Designing a minibinder against a YdeI/OmpD-associated bacteriocin-protection protein

An arginine on a target helix sets the character of this site. Its side chain is long and positively charged, it offers its backbone as well, and an aromatic ring sits beside it in the sequence. A binder here has to satisfy charge and greasy surface at once. The target is the bacterial bacteriocin-protection protein of the YdeI or OmpD-associated type, and the chain used may be one domain of it.

Target sequence: MQPAGFAAIEVAKRNGQWDKAYESQSTVSMPDDFAAELAQHEAAKQFYEQLNRQNQFAILFRIHQAKKPETRAKRIEQFIAMLERGEMLYPKAKA

The starting binder is an 82-residue minibinder that meets the target with two helices.

Starting design: HHRIRRIRRRLRIVRALKRIVRRLLSAAFNRLDRLERRGPRAEREQRETRREIIPLGYPASYLADIEEALEAELAAAEAAAQ

The two are predicted to dock like this:
């Protein structure tokens, strides 16, 4: 299941939000529900847009991998809170 | 104490594996950034690098799942020891 689904992600889907992802050259597109939550949380949205590609990829991949709606919603909530705190999954190493 | 130590040991192992996958992803994204600066001349290499990145998401996500479960188990074990 998982490899086939992600091989198709680089190919644009006909439906709305996947098409918008083309413009950013994302390796994984922004899902509609996460985009809607970011739109309601301006600080999180601004911080997300400043993240490098590795950090954006990590967030989006984790959301896409959630199979249960409850897990997906919880992950979105957790990432919004993380972003509002100015935190990221892969912070720069000081070394 | 015994259970808590065992959970913490497993967390150390999972986190070490996560660092390896993180380094591989970082290197691939750095390479992709360089290739994109070269523009259309490097389009094939850009596509090849993107194809390397996506499969690394699976072990990264799998290890994150395990870490999350172990952190929840640790929190429960610590609460029970109170």
């Amino acid at each position: 299941m998982q490899p086939a689904g992600f091989a198709a992600i680089e190919v644009a889907k006909r439906n709305g939000q996947w098409d918008k992802a083309y413009e950013s050259q994302s390796t994984v597109s922004m899902p509609d529900d996460f985009a809607a939550e970011l739109a309601q949380h301006e600080a999180a949205k601004q911080f997300y847009e400043q993240l490098n590609r590795q950090n954006q990829f990590a967030i989006l991949f984790r959301i896409h991998q959630a199979k249960k709606p409850e897990t997906r919603a919880k992950r979105i909530e957790q990432f919004i809170a993380m972003l509002e705190r100015g935190e990221m999954l892969y912070p720069k190493a000081k070394a | 104490h015994h259970r808590i130590r065992r959970i913490r040991r497993r967390l150390r192992i999972v986190r070490a594996l996560k660092r390896i996958v993180r380094r591989l992803l970082s290197a691939a994204f750095n390479r992709l950034d360089r290739l994109e600066r070269r523009g259309p001349r490097a389009e094939r290499e850009q596509r090849e690098t993107r194809r390397e990145i996506i499969p690394l998401g699976y072990p990264a996500s799998y290890l994150a799942d395990i870490e999350e479960a172990l952190e929840a188990e640790l929190a429960a074990a610590e609460a029970a020891a109170q």

The arginine is target Arg62. In the starting model, binder Asp65 and Glu68 form salt bridges with it, Asp65 also reaches target Arg75, and binder Ser61 hydrogen-bonds to it through both backbone and side chain. Nearby, binder Tyr58 covers target Phe61 and Gln65. On the other binder helix, Asp33 and Glu36 pair with target Arg53, while Leu25 and Phe29 cover target Phe57. Every structure and every verdict below is a prediction model's opinion of the interface; nothing here was measured at the bench.

The first design makes the substitution Gly57→Phe on the second binder helix. The model predicts a large loss, and the parent sequence stays as it was. Gly57 sits close to target Phe57 and Phe61 with very little contact. With phenylalanine there, the model no longer settles on a confident placement. A likely reason is bulk: a large ring has to fit where there was no side chain.

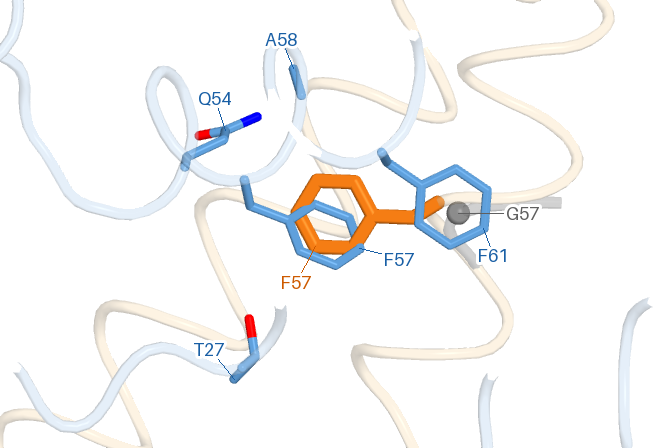
Gly57→Phe, with the old side chain in gray, the new one in orange and target residues, including Phe57 and Phe61, in blue. Dashes in these pictures mark polar contacts in a single prediction; the text follows the consensus of the predictions, so the two can differ.

Next comes Pro55→Ser, two positions earlier on the same helix. The predicted effect is strongly positive, and serine enters the parent sequence. Neither residue makes a steady contact with the target, so the interface doesn't explain the gain. Proline often disturbs a helix, so the benefit may lie in the binder's own fold, but that is an inference.

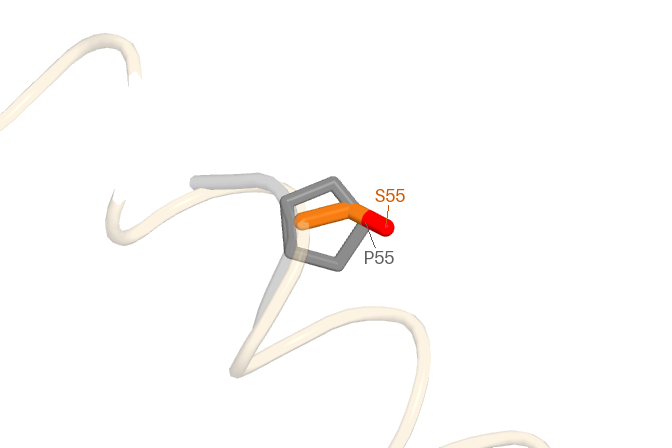
Pro55→Ser, where no target residue is close enough to be drawn.

The following design tests Ser61→Gln. It is expected to reduce affinity greatly, and serine is kept. Ser61 packs against target Phe61 and hydrogen-bonds to Arg62 through backbone and side chain. Glutamine is also polar but considerably longer, and the model loses confidence in the pose. The extra length probably doesn't fit in this close contact.

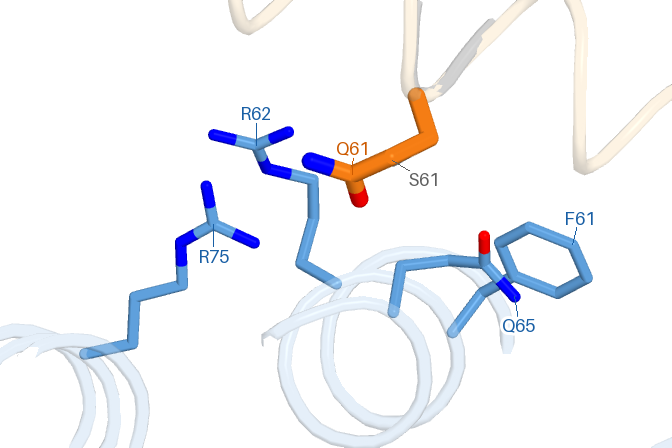
Ser61→Gln beside target Phe61, Arg62, Gln65 and Arg75.

On the first binder helix, Phe29→Leu is tried. This too is a large predicted loss, so Phe29 remains. Its ring lies against target Arg53, Gln54 and Phe57. Leucine is still hydrophobic, but it is smaller and not aromatic, and no confident arrangement survives the change. The ring's broad surface seems to matter here.

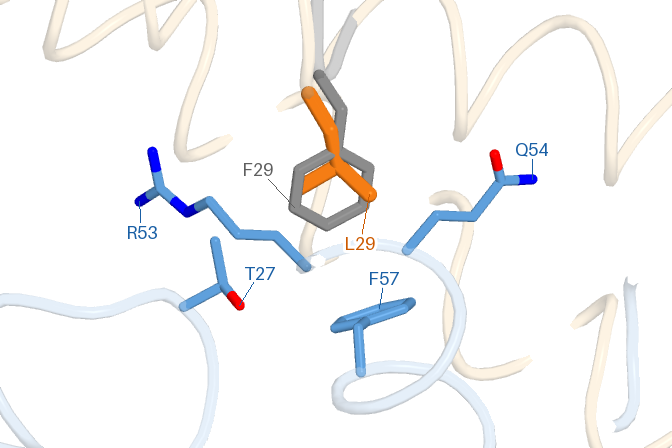
Phe29→Leu near target Arg53, Gln54 and Phe57.

Back at position 61, the substitution is Ser61→Gly. The predicted effect is strongly negative, and the parent sequence is unchanged. Glycine keeps the backbone hydrogen bond to target Arg62, but the side-chain hydrogen bond and the packing on target Phe61 disappear. Binder Tyr58 also loses its contact with target Gln65. The model still places the binder, so the missing side-chain contacts are a reasonable explanation.

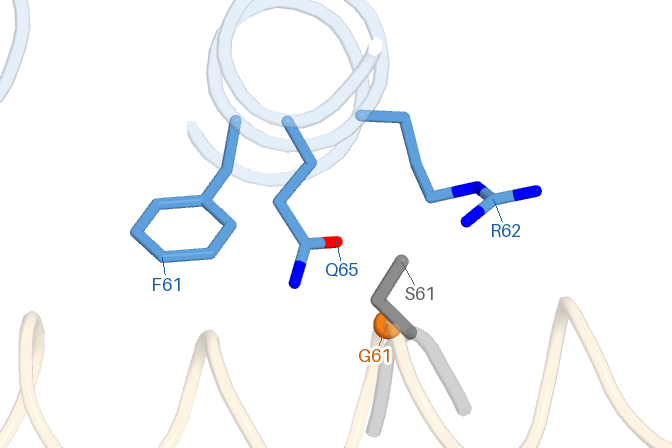
Ser61→Gly beside target Phe61, Arg62 and Gln65.

Asp65→Ser comes next. A large loss is predicted, and aspartate stays. In the parent, Asp65 bridges two positive charges, target Arg62 and Arg75. Serine is polar but uncharged, so it can't form either salt bridge, and the model finds no pose it trusts. Losing the negative charge is the simplest reading.

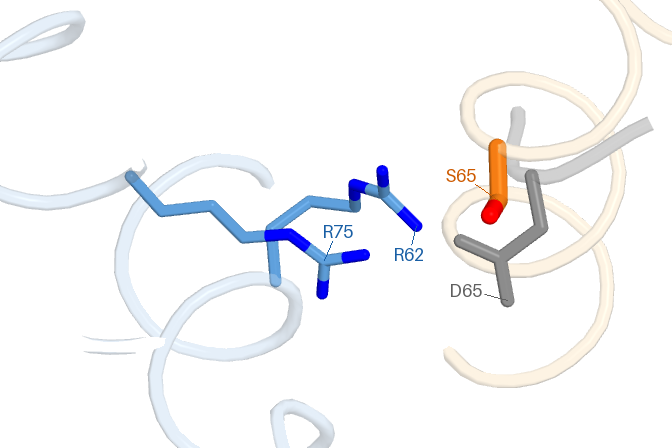
Asp65→Ser facing target Arg62 and Arg75.

Glu68→Lys reverses a charge one helical turn further along. Affinity is expected to fall sharply, and the edit is dropped. Glu68 forms a salt bridge with target Arg62; lysine has no steady contact. The binder shifts, and both the Ser61 backbone hydrogen bond and the Ala64 packing on Arg62 are lost. Repulsion between lysine and arginine probably contributes.

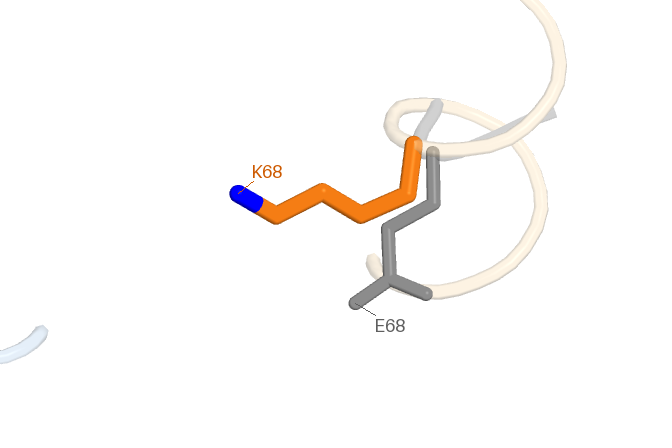
Glu68→Lys, with the old binder laid onto the new pose and no target residue near enough to be drawn.

The next substitution is Ile54→Pro, again on the second helix. The model predicts a large loss, and isoleucine is retained. Ile54 packs on target Thr27. With proline, confidence in the binding pose is gone. Proline's tendency to disturb helices is a plausible cause, perhaps more so than the loss of one modest contact.

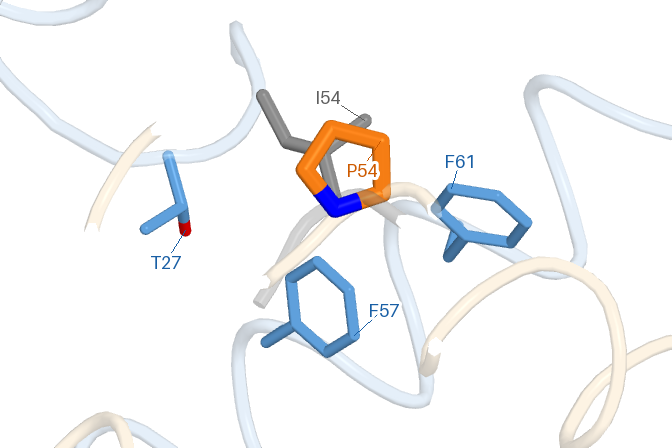
Ile54→Pro near target Thr27, Phe57 and Phe61.

Asp65→Glu keeps the charge and adds length. Even so, the predicted effect is strongly negative, and Asp65 stays in the parent sequence. Glutamate could in principle pair with target Arg62 and Arg75 as aspartate does, yet the model can't place the complex confidently. The longer side chain may not fit, which would make size as well as charge important here.

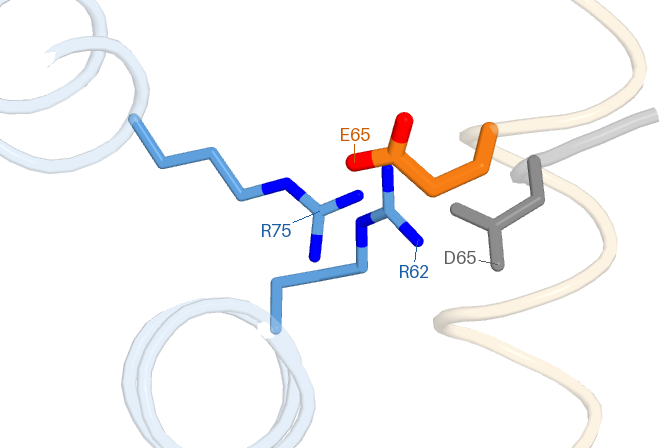
Asp65→Glu facing target Arg62 and Arg75.

On the first helix, Glu36→Lys is another charge reversal. It brings a large predicted loss and isn't carried forward. Glu36 makes a salt bridge with target Arg53. Lysine puts a second positive charge next to that arginine, and the confident pose vanishes, as like charges repelling would suggest.

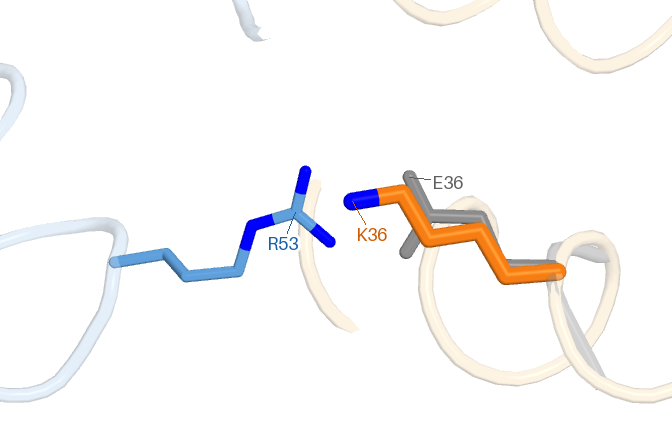
Glu36→Lys beside target Arg53.

Asp65→Ala removes the acid altogether. Affinity is expected to drop steeply, and aspartate remains. Alanine is small enough to fit but has neither charge nor polarity, so both salt bridges, to target Arg62 and Arg75, become impossible. The model again fails to commit to a pose, consistent with a need for the acid.

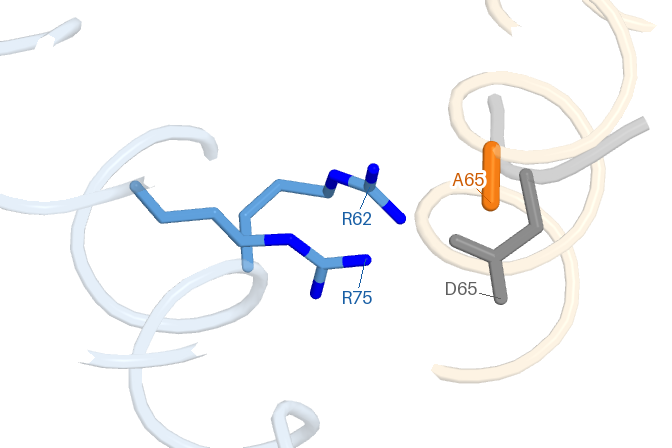
Asp65→Ala facing target Arg62 and Arg75.

Arg22→Val changes the first helix near the edge of the site. The outcome is a large predicted loss, and the parent keeps Arg22. That residue hydrogen-bonds to target Gln54 through its backbone, packs on target Tyr90, and uses its side chain to hydrogen-bond to the backbone of target Pro91. Valine can't make that last bond, and no confident pose remains. Whether the missing bond accounts for so large a drop isn't clear from the contacts.

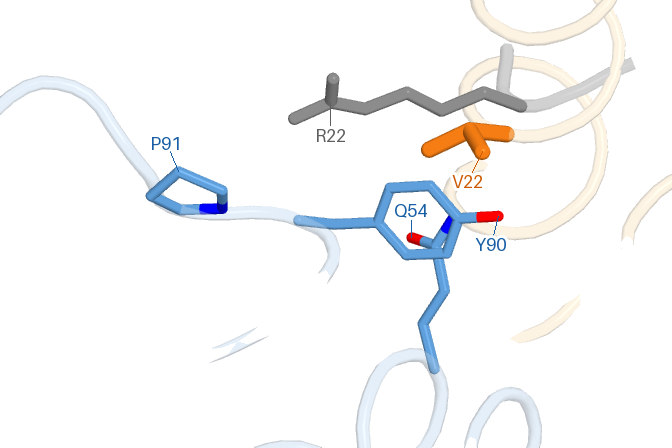
Arg22→Val near target Gln54, Tyr90 and Pro91.

Position 61 is revisited with Ser61→Asn. This is a clear predicted gain, and asparagine joins the parent sequence. Everything serine did is preserved: the packing on target Phe61 and both hydrogen bonds to Arg62, one from the backbone and one from the side chain. Asparagine adds packing on target Gln65. It is polar and a little larger than serine, though shorter than glutamine, so a modest increase in size seems to suit this spot.

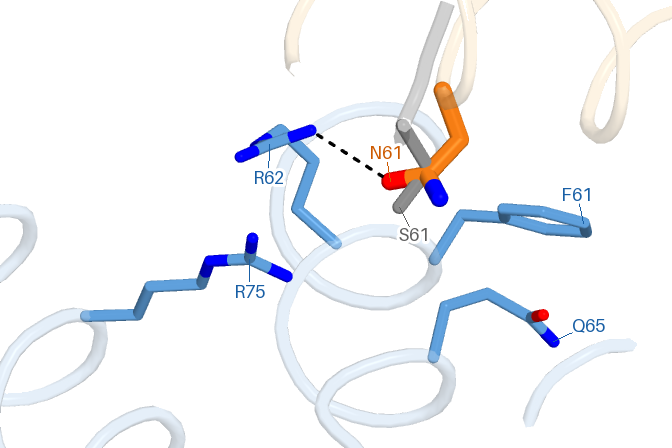
Ser61→Asn beside target Phe61, Arg62, Gln65 and Arg75.

With Ile54→Met, the prediction is essentially unchanged, and isoleucine is kept. In the current parent, Ile54 touches target Ser26. Methionine, longer and more flexible, also reaches Thr27, Val28, Phe57 and Phe61. Those additional contacts bring no predicted benefit, and the contact pattern doesn't say why.

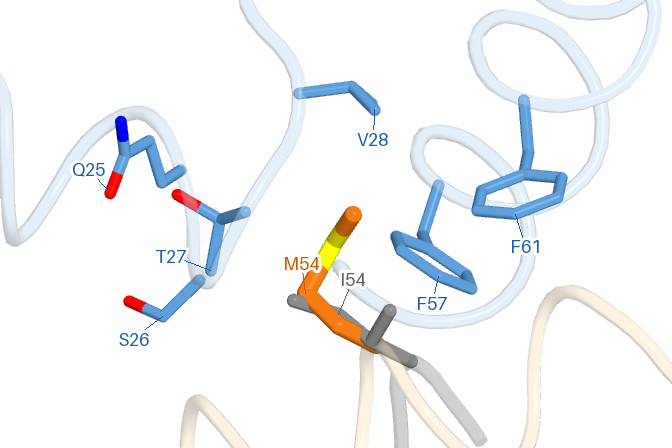
Ile54→Met near target Ser26, Thr27, Val28, Phe57 and Phe61.

Three substitutions then arrive together: Leu32→Lys + Glu36→Gln + Asp65→Ala. The combination is predicted to be far worse, and none of it is kept. Leu32 packs on target Arg53, Glu36 pairs with that same arginine while lying near the like charge of target Glu23, and Asp65 bridges target Arg62 and Arg75. No confident pose is left. Asp65→Ala alone already produced a large loss, so it could account for this one; the shares of the other two can't be separated.

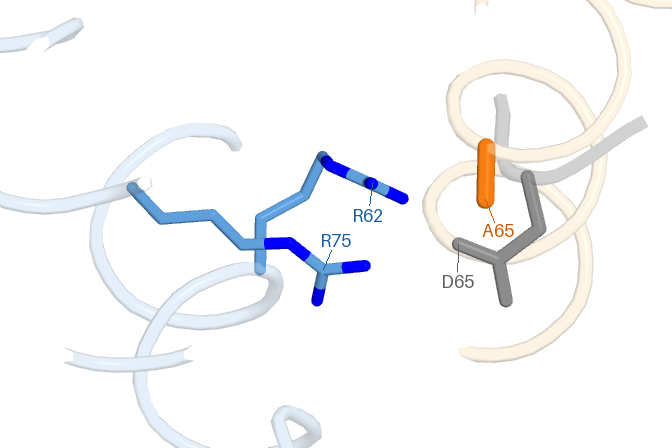
The Asp65→Ala part of the combination, facing target Arg62 and Arg75.

Another trio follows: Phe29→Leu + Arg50→Phe + Glu68→Lys. Its predicted effect is strongly negative, and the parent sequence stands. Phe29 covers target Arg53, Gln54 and Phe57, Arg50 packs on target Thr27, and Glu68 pairs with target Arg62. The model loses its confident placement. Phe29→Leu and Glu68→Lys each brought a large loss alone, so the design says little about phenylalanine at position 50.

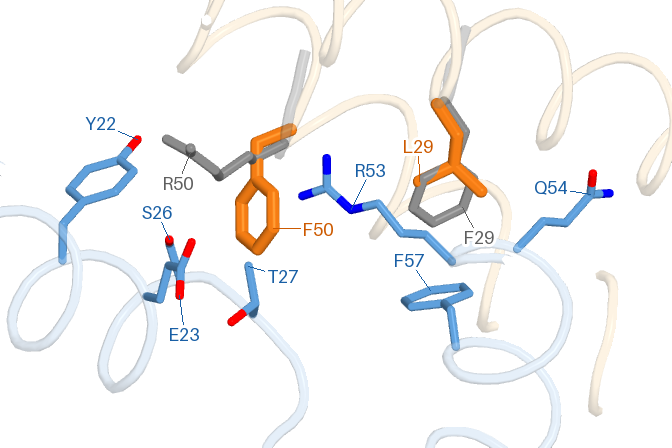
Arg50→Phe and Phe29→Leu near target Thr27, Arg53, Gln54 and Phe57.

Next is Arg47→His + Ile53→Ser + Gly57→Val, all on the second helix. A large loss is predicted, and all three are discarded. Arg47 had only a marginal contact with target Tyr22, and histidine has none that is steady. Ile53 gives up its packing on target Phe57, while the new serine hydrogen-bonds to target Tyr90. Val57 packs on target Gln54, Phe57 and Tyr90. The binder sits in a different pose, so new contacts don't mean a better interface. Added bulk at position 57 may be involved, but the three effects can't be untangled.

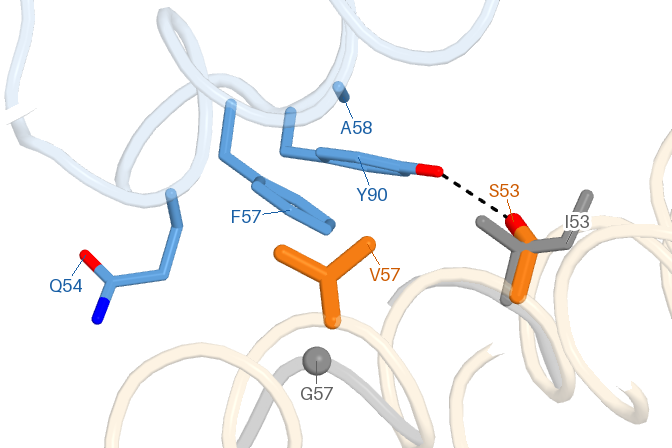
Gly57→Val and Ile53→Ser near target Gln54, Phe57, Ala58 and Tyr90, with the old binder laid onto the new pose.

One more group combines Arg22→Gly + Arg50→Lys + Tyr58→Phe. The model predicts a plain gain, and all three enter the parent sequence. Gly22 keeps the backbone hydrogen bond to target Gln54 but gives up the contacts with Tyr90 and Pro91. Lys50 retains both the positive charge and the packing on target Thr27. Phe58 still covers target Phe61 but no longer touches Gln65. Elsewhere, Ile53 gains contact with target Thr27 and Ile54 loses Ser26. On balance the contacts don't explain the improvement, and no single substitution can be given the credit.

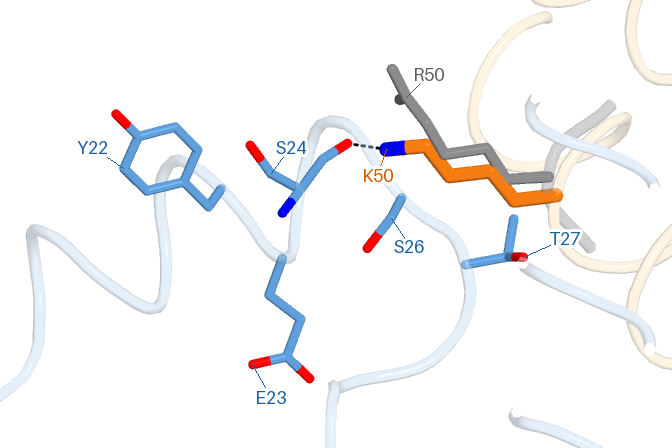
Arg50→Lys near target Tyr22, Glu23, Ser24, Ser26 and Thr27.

That was the last design, and its sequence is the overall best. It is predicted to be far better than the starting binder, with a confident modelled interface.

Final design: HHRIRRIRRRLRIVRALKRIVGRLLSAAFNRLDRLERRGPRAEREQRETKREIISLGFPANYLADIEEALEAELAAAEAAAQ

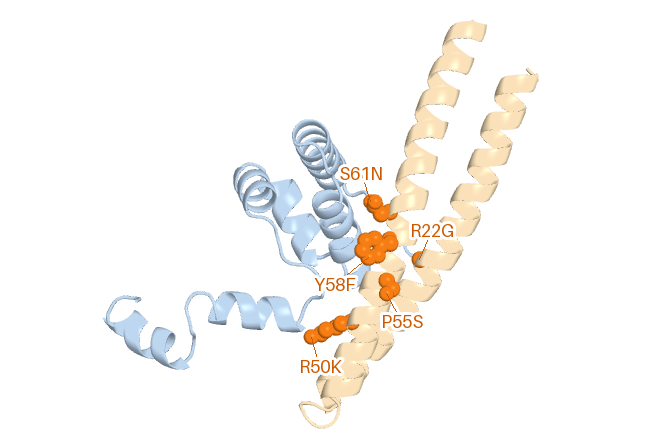
The whole final complex, with the target in pale blue, the binder in pale orange and the side chains that differ from the start as orange spheres.

What this target wants, according to the predictions, is acid placed precisely against its arginines and hydrophobic surface over its phenylalanines. Position 65 is the strictest: aspartate is favored, while alanine, serine and even the longer glutamate all fare badly. Positions 36 and 68 favor glutamate, facing target Arg53 and Arg62 respectively, and lysine is to be avoided at both. Asp33 also pairs with Arg53 throughout, though it was never varied.

Position 29 favors phenylalanine over leucine. Position 58 needs a side chain that covers target Phe61; phenylalanine is accepted in place of tyrosine, at least alongside two other changes. Position 61 favors a polar side chain of middling size: asparagine does best, then serine, while glycine gives too little and glutamine appears too long.

Position 57 is best left as glycine, since phenylalanine fails alone and valine fails in company. Proline is unfavorable at position 54, where isoleucine and methionine are equivalent, and serine is preferred to proline at 55. Position 22 is less settled: valine is predicted to be harmful, yet glycine belongs to a successful group, so the arginine side chain isn't indispensable. Above all, the predictions favor keeping the contacts that hold the pose over simply collecting more of them.